Mutating a minibinder against a CheW domain protein

The binder covers a largely hydrophobic surface of strands and loops on a CheW domain protein from Gemmatirosa kalamazoonensis, extending to the protein's acidic C-terminal tail.

Target sequence: MLVRVSDDRLALPVRDVLEVLRARDTMPVPGTPPWVRGLLALRGTLVPVADLARRGGIATDVPWLVVVERDGRRAALGVLAIDGVHPVEDGERPPLGHPRDTLPRRASVRLLPREVGTATTAGLPAAADVLDVGALFEELFEGE

Starting minibinder, 72 residues: MSRKKRIRVKVNDREFVIERAKDNVKLYSLKDGKEVGLVNVPKKLFEDDDAAVRALIQFLKNYYGGDVKEIQ

Modelled complex:
């Protein structure tokens, strides 16, 4: 799943994505970093909301939450836009990085045309970094 | 976990109080014997008080990476 968090795009592993929601009110938690927006009640659970746009230095409220789950942990990731599920070439390359954000990126992937022809990637980059969900969760959750 | 109005719990080396109030369930951290408010969970978001308390306990377990034990 391809999302926008700044003037750049990130790929979220589709296997980690549970659902997409419109942004909604959160229960604030004092003493958290500004990019941790608080807790969301979701189907009888509480999940933290991580604003990836604010983490990347953008002070605008995010319209979308992407709920991800990994290793029994869930979080809602705030993003500026959702470009949808996009096919990628097999194989991963080193992360491209971004000059102004510290979002954890574990690889980059090349985007394939969605259809045979010329129009399938209009306005999308040729490649995108893959968000390191595991590393993000290590920052978001305390481990033992 | 007991169903008392206030329970004190421990996760690793951190202590918390969970309080069942009229319209919400509240989570406090304990620092130097002082309760500091962390989260205020509206009861209407859950089936009942017990569901909200269970959700808070599971959150503490997941967030701090340890078992949650009632103390006192």
């Amino acid at each position: 799943m391809l999302v926008r968090v700044s003037d750049d795009r990130l790929a979220l592993p589709v296997r980690d994505v549970l659902e997409v929601l419109r942004a909604r009110d959160t229960m604030p938690v004092p003493g958290t970093p500004p990019w941790v927006r608080g807790l969301l009640a979701l189907r009888g659970t509480l999940v933290p909301v991580a604003d990836l746009a604010r983490r990347g230095g953008i002070a605008t409220d995010v319209p979308w939450l992407v709920v991800v789950e990994r290793d029994g942990r869930r979080a809602a990731l705030g993003v500026l836009a959702i470009d949808g599920v996009h096919p990628v070439e097999d194989g991963e390359r080193p992360p491209l990085g971004h000059p102004r954000d510290t979002l954890p990126r574990r690889a980059s992937v090349r985007l394939l045309p969605r259809e045979v022809g010329t129009a399938t990637t209009a306005g999308l980059p040729a490649a995108a970094d893959v968000l390191d969900v595991g590393a993000l969760f290590e920052e978001l959750f305390e481990g033992e | 976990m007991s169903r008392k109005k206030r329970i004190r719990v421990k996760v690793n080396d951190r202590e918390f109080v969970i309080e069942r109030a009229k319209d919400n369930v509240k989570l406090y951290s304990l620092k130097d014997g002082k309760e500091v408010g962390l989260v205020n969970v509206p009861k209407k978001l859950f089936e009942d008080d017990d569901a909200a308390v269970r959700a808070l306990i599971q959150f503490l377990k997941n967030y701090y990476g340890g078992d949650v034990k009632e103390i006192q």

At the start, the binder's fourth strand, following loop and helix lie against the target's Met27, Leu39, Ala41 and Leu46, while binder Arg14 and Tyr63 meet the tail. All structures and outcomes here are computed, with no affinity measurement behind them. Each candidate mutates the incumbent, the best binder so far, and is compared with it.

1. What happens with isoleucine in place of Ala55 and glutamine in place of Phe59? Computed binding goes down sharply, and the binder has no reliable placement. In the incumbent, these helix residues rest on the target's Leu46 and Leu39, respectively. Isoleucine may crowd the first, while polar glutamine is probably a poor partner for the second.

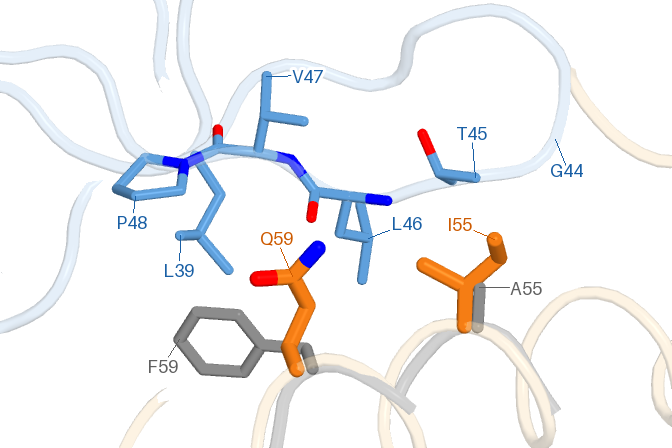
Gln59 and Ile55, overlaid on the earlier pose near target Leu39 and Leu46, with old side chains gray, new ones orange and target residues blue. Here and below, any dashes link polar atoms that lie close in one sampled model; the text counts only contacts that most of the models share.

2. How does the binder fare with glutamate in place of Leu38 and aspartate in place of Asn62? Predicted affinity is much higher, and both mutations carry forward. Strand position 38 still only grazes the target, and helix position 62 keeps its backbone hydrogen bond to target Arg73. Binder Ala55 gains target Thr45, while binder Val39 leaves target Leu39. Negative charge near that arginine may help, but these small shifts hardly explain the gain.

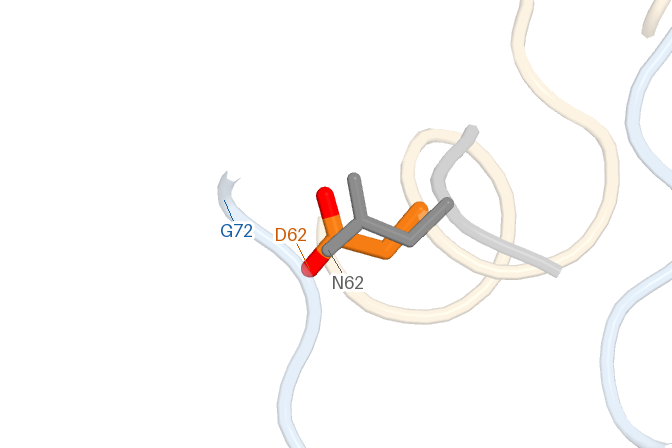
Aspartate in place of Asn62, beside target Gly72.

3. What comes of aspartate in place of Pro42 with isoleucine in place of Ala55? The modelled interaction gets far weaker, and the docking becomes uncertain. Pro42, ending the fourth strand, lay against target Met27, an unpromising neighbour for a charge. Ala55 touched target Thr45 and Leu46, and a second setback involving isoleucine suggests little room there.

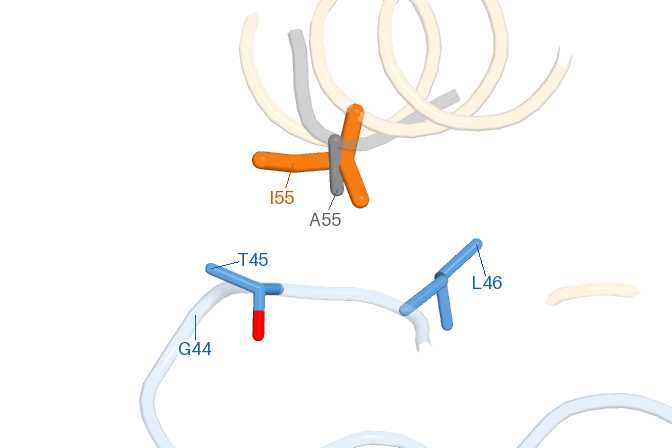
Isoleucine in place of Ala55, by target Gly44, Thr45 and Leu46.

4. What about tyrosine in place of Arg14 and methionine in place of Tyr63? Computed binding goes down a long way. Tyrosine on the second strand cannot replace arginine's salt bridge to target Glu142. Met63 still touches target Phe141 but loses the hydrogen bonds to target Leu140 and Glu142, and binder Tyr64 also leaves Glu142. The loosened hold on the tail is the likely cause.

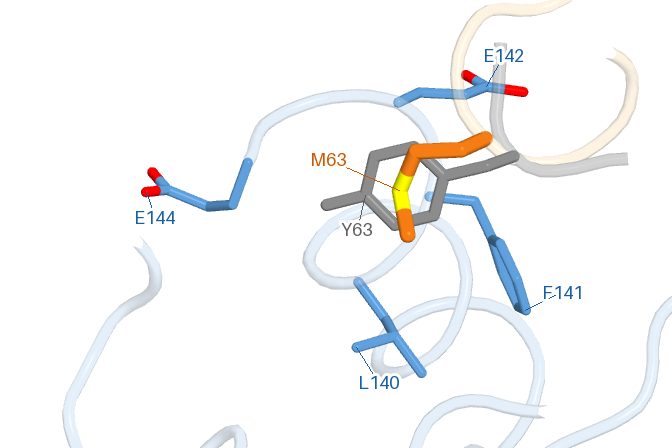
Methionine in place of Tyr63, with target Leu140, Phe141 and Glu142.

5. How does the loop respond to isoleucine in place of Leu45 and glutamine in place of Phe46? Predicted affinity is far lower, with no dependable arrangement of the complex. Both original residues touched target Ala41, and the phenylalanine also covered target Gly44 and Leu46. Losing that broad nonpolar ring is a plausible cause, although isoleucine's branching could contribute.

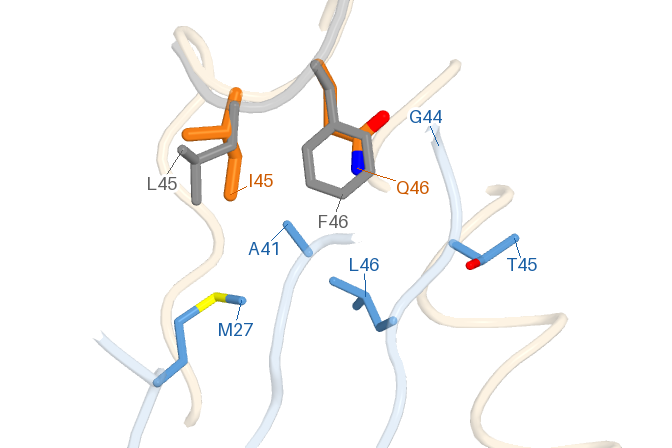
Gln46 and Ile45, near target Met27, Ala41 and Leu46.

6. What follows from proline in place of Leu45 and lysine in place of Tyr63? The modelled interaction gets much weaker. Pro45 still meets target Ala41, and Lys63 keeps hydrogen bonds to the backbone of target Leu140 and Glu142, but it no longer lies against Phe141 and Glu142. Binder Val41 gains target Leu46 and binder Asp62 gains target Phe141, apparently too little to offset a missing ring or a stiffened loop.

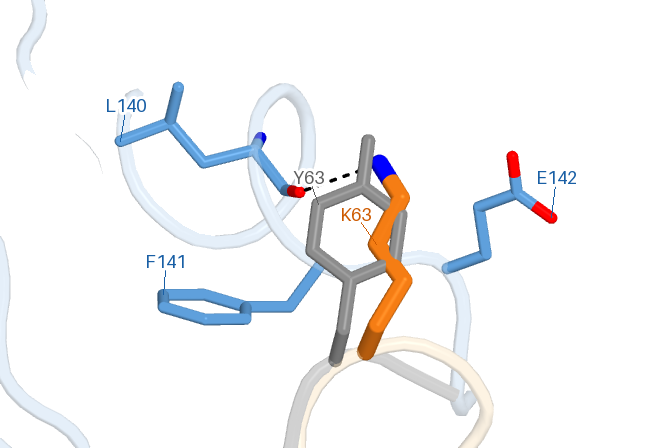
Lysine in place of Tyr63, facing target Leu140, Phe141 and Glu142.

7. And if lysine in place of Tyr63 comes with phenylalanine in place of Leu56? Computed binding goes down. Helix position 56 keeps its contact with target Leu46, which binder Val41 now also reaches. Lys63 touches target Phe141 and bonds to the Leu140 backbone, but loses Glu142. An acidic tail, it seems, does not make lysine an adequate substitute for this ring.

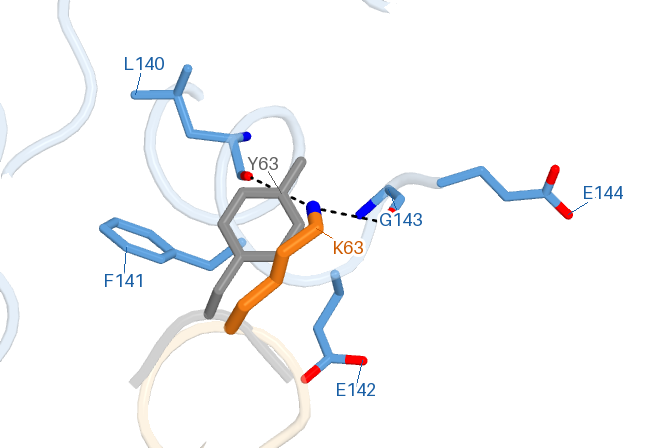
Lysine in place of Tyr63, alongside target residues Leu140 through Glu144.

8. What is the effect of threonine in place of Val39 and tryptophan in place of Tyr63? Predicted affinity is higher, making this the new incumbent. Strand position 39 trades contact with target Val29 for a hydrogen bond to the target's Pro28 backbone. Trp63 gives up the hydrogen bond to target Leu140 but keeps the backbone pairing with Glu142, and spreads across target Val36, Pro48, Leu140 and Phe141. The larger ring seems suited to this hydrophobic cluster, though threonine may share the credit.

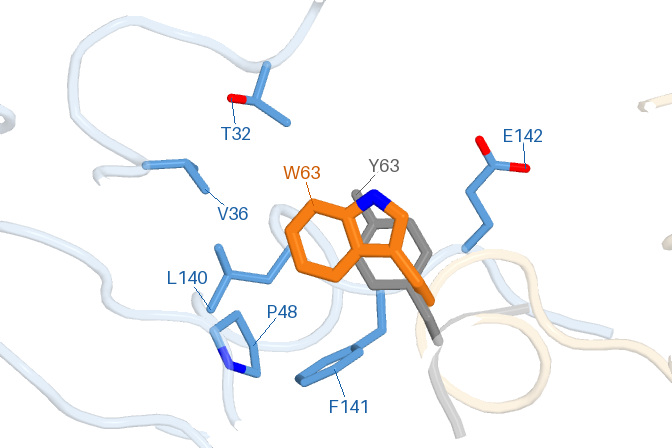
Tryptophan in place of Tyr63, among target Val36, Pro48, Leu140 and Phe141.

9. Where do lysine in place of Asn12 and tryptophan in place of Phe59 lead? The modelled interaction gets stronger, and both mutations stay. Loop residue Asn12 had no consistent contact, whereas lysine bonds to the target's Gly143 backbone and lies along Glu144, whose charge complements it. Trp59 retains target Leu39 and adds Val29. Either extension of the interface could account for the gain.

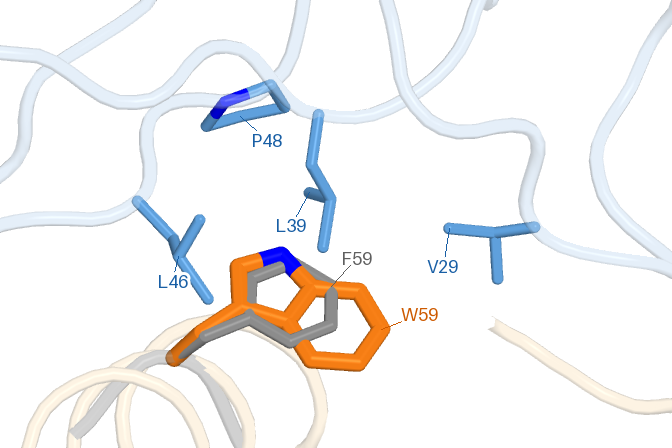
Tryptophan in place of Phe59, near target Val29 and Leu39.

10. What do aspartate in place of Arg14 and tyrosine in place of Phe46 bring? Computed binding goes down steeply, leaving the binder's position in doubt. Aspartate puts a like charge where arginine paired with target Glu142, so repulsion is likely. Tyrosine adds a hydroxyl to a ring that sat against target Ala41, Gly44, Thr45 and Leu46, where it may not fit.

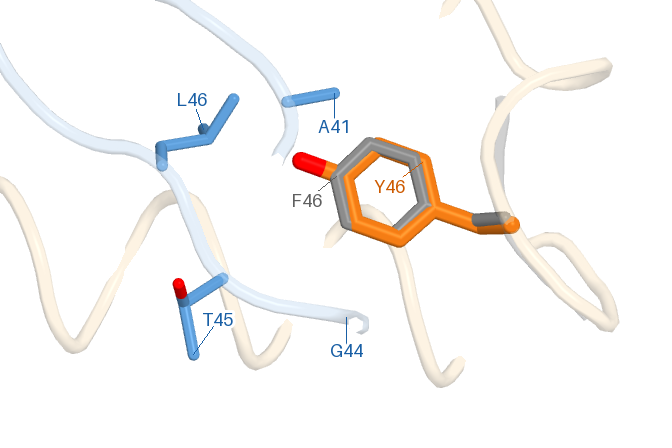
Tyrosine in place of Phe46, overlaid on the earlier pose by target Ala41, Gly44, Thr45 and Leu46.

11. How about alanine in place of Val41 and lysine in place of Gly65? Predicted affinity is much lower, and no trustworthy complex emerges. Val41, on the fourth strand, spanned target Met27 and Leu46, probably beyond alanine's reach. Gly65 only skimmed the target's tail, but glycine permits backbone shapes that lysine resists, so the loop after the helix may suffer too.

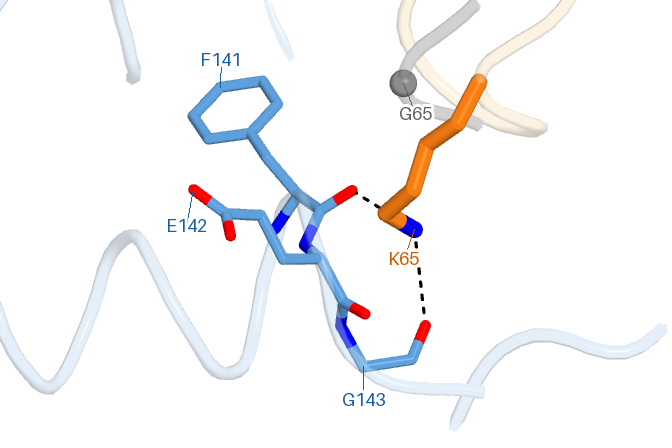
Lysine in place of Gly65, near target Phe141, Glu142 and Gly143.

12. What results from arginine in place of Thr39 and valine in place of Ala55? The modelled interaction gets considerably weaker, without a convincing binding mode. In this incumbent, Thr39 merely brushes target Pro28, Val29, Pro30 and Leu39, nonpolar surroundings that offer arginine no opposite charge. Valine again enlarges position 55 against target Thr45 and Leu46.

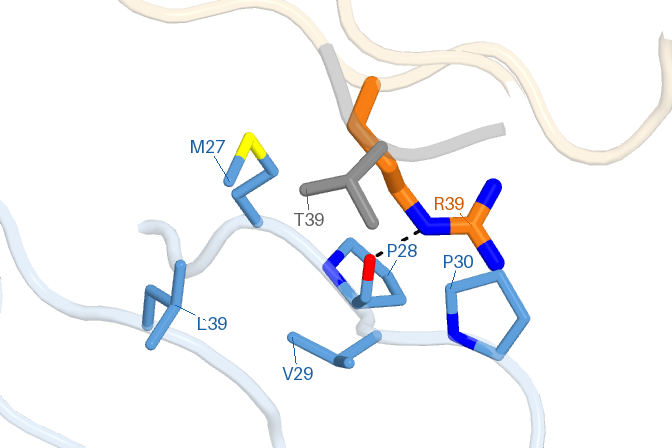
Arginine in place of Thr39, beside target Pro28, Val29, Pro30 and Leu39.

13. What happens with valine in place of Asn40 and phenylalanine in place of Leu56? Computed binding is about level, so the incumbent stays. Strand position 40 scarcely reaches target Met27 either way, and Phe56 meets target Leu46 as leucine did. Binder Trp59 gains target Pro48 while binder Ala55 loses target Thr45. Phenylalanine appears tolerable here, which points toward Lys63 as the liability in candidate 7.

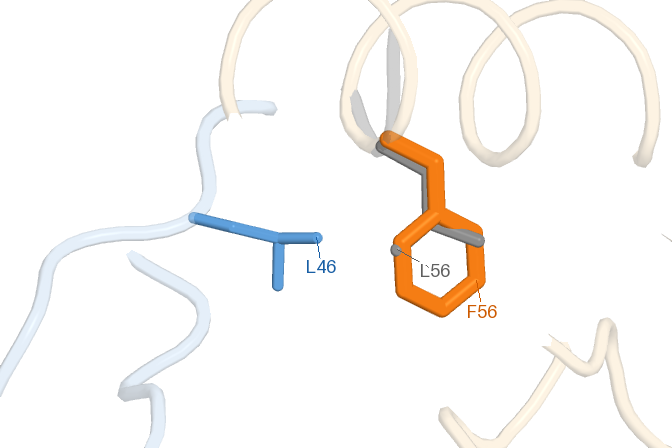
Phenylalanine in place of Leu56, next to target Leu46.

14. How do alanine in place of the binder's Val36 and phenylalanine in place of Trp63 compare? Predicted affinity is lower. Strand position 36 has no lasting target contact in either form. Phe63 keeps target Leu140, Phe141 and the Glu142 backbone bond but falls short of target Val36 and Pro48. Binder Asp62 loses target Phe141, while binder Trp59 gains target Leu46. The smaller ring is the likelier cause, though alanine could affect the fold.

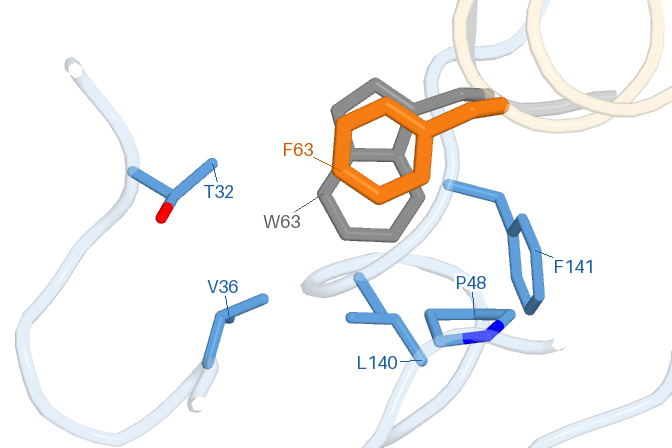
Phenylalanine in place of Trp63, among target Val36, Pro48, Leu140 and Phe141.

15. What of aspartate in place of Glu38 and isoleucine in place of Leu45? Computed binding goes down markedly. Position 38 remains marginal beside target Pro28 and Pro30, while Ile45 keeps target Ala41 but loses Met27. Binder Phe46, Ala55 and Asp62 lose target Ala41, Thr45 and Phe141, respectively, although binder Trp63 gains target Thr32. Isoleucine's branching near the backbone may unsettle the loop, and aspartate may weaken the strand.

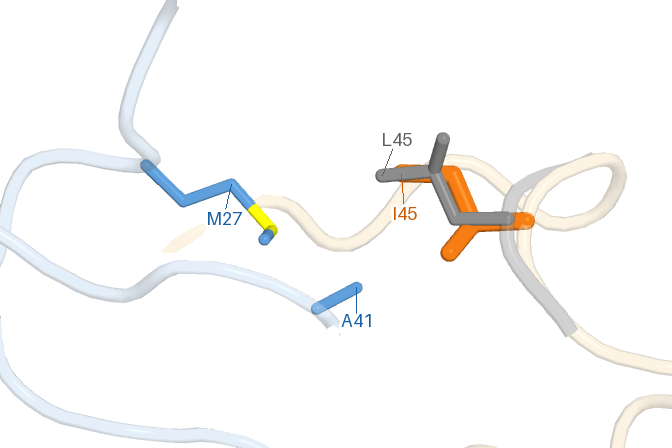
Isoleucine in place of Leu45, by target Met27 and Ala41.

16. What comes of tryptophan in place of Ala55 and phenylalanine in place of Trp63? The modelled interaction gets far weaker, and the binder's placement becomes unreliable. Position 63 gives up the broad ring that reached target Val36 and Pro48, but candidate 14 stayed docked with that mutation. Suspicion therefore falls on tryptophan's bulk where alanine fitted against target Thr45 and Leu46.

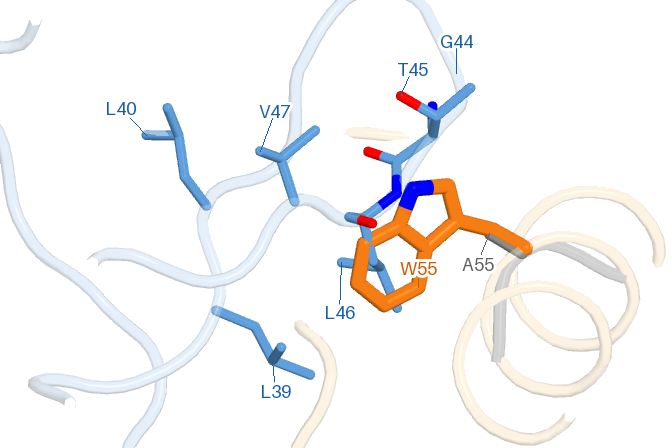
Tryptophan in place of Ala55, overlaid on the earlier pose near target Leu39, Thr45 and Leu46.

17. How does the binder fare with phenylalanine in place of Leu45 and tryptophan in place of Phe46? Predicted affinity is lower. Phe45 keeps target Met27 and Ala41. Trp46 keeps target Ala41 and Leu46 and bonds to the Gly44 backbone, but both it and binder Ala55 lose target Thr45. Although binder Trp59 gains target Leu46, the larger loop residues seem to fit less closely.

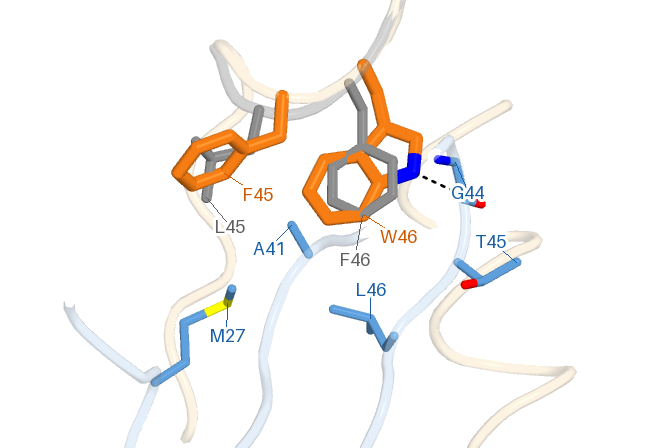
Trp46 and Phe45, with target Met27, Ala41, Gly44, Thr45 and Leu46.

The best design is candidate 9, carrying Lys12, Glu38, Thr39, Trp59, Asp62 and Trp63. Its interface is confidently modelled, and its predicted affinity is far higher than the starting binder's.

Final sequence: MSRKKRIRVKVKDREFVIERAKDNVKLYSLKDGKEVGETNVPKKLFEDDDAAVRALIQWLKDWYGGDVKEIQ

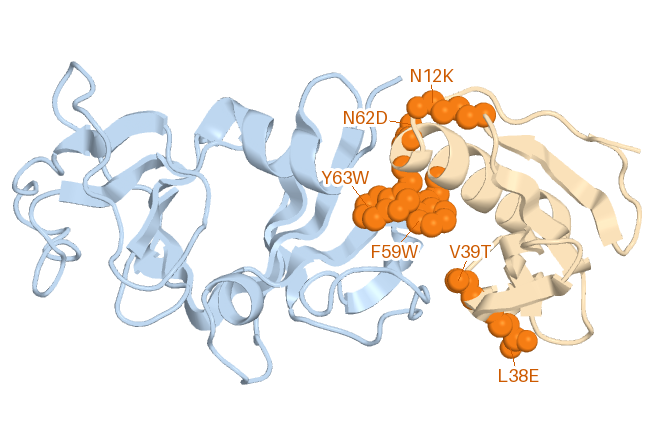
The final complex, with the target pale blue, the binder pale orange and side chains that differ from the start as orange spheres.

Because mutations came in pairs, preferences at single positions remain inferences. The predictions favor large aromatics on the binder's helix: Trp59 over target Val29 and Leu39, and Trp63 across target Val36, Pro48, Leu140 and Phe141. They favor positive charge at binder positions 12 and 14, facing target Glu144 and Glu142, along with the acidic pair Glu38 and Asp62 and a small Thr39.

Around the target's Met27, Ala41 and Leu46, they favor closely fitting nonpolar residues: binder Val41, Pro42, Leu45 and Phe46, a small Ala55, and leucine or phenylalanine at 56. The changes to avoid, by these predictions, are enlarging Ala55, removing Arg14, reshaping the Leu45 and Phe46 pair, and putting smaller or nonaromatic side chains at 59 and 63.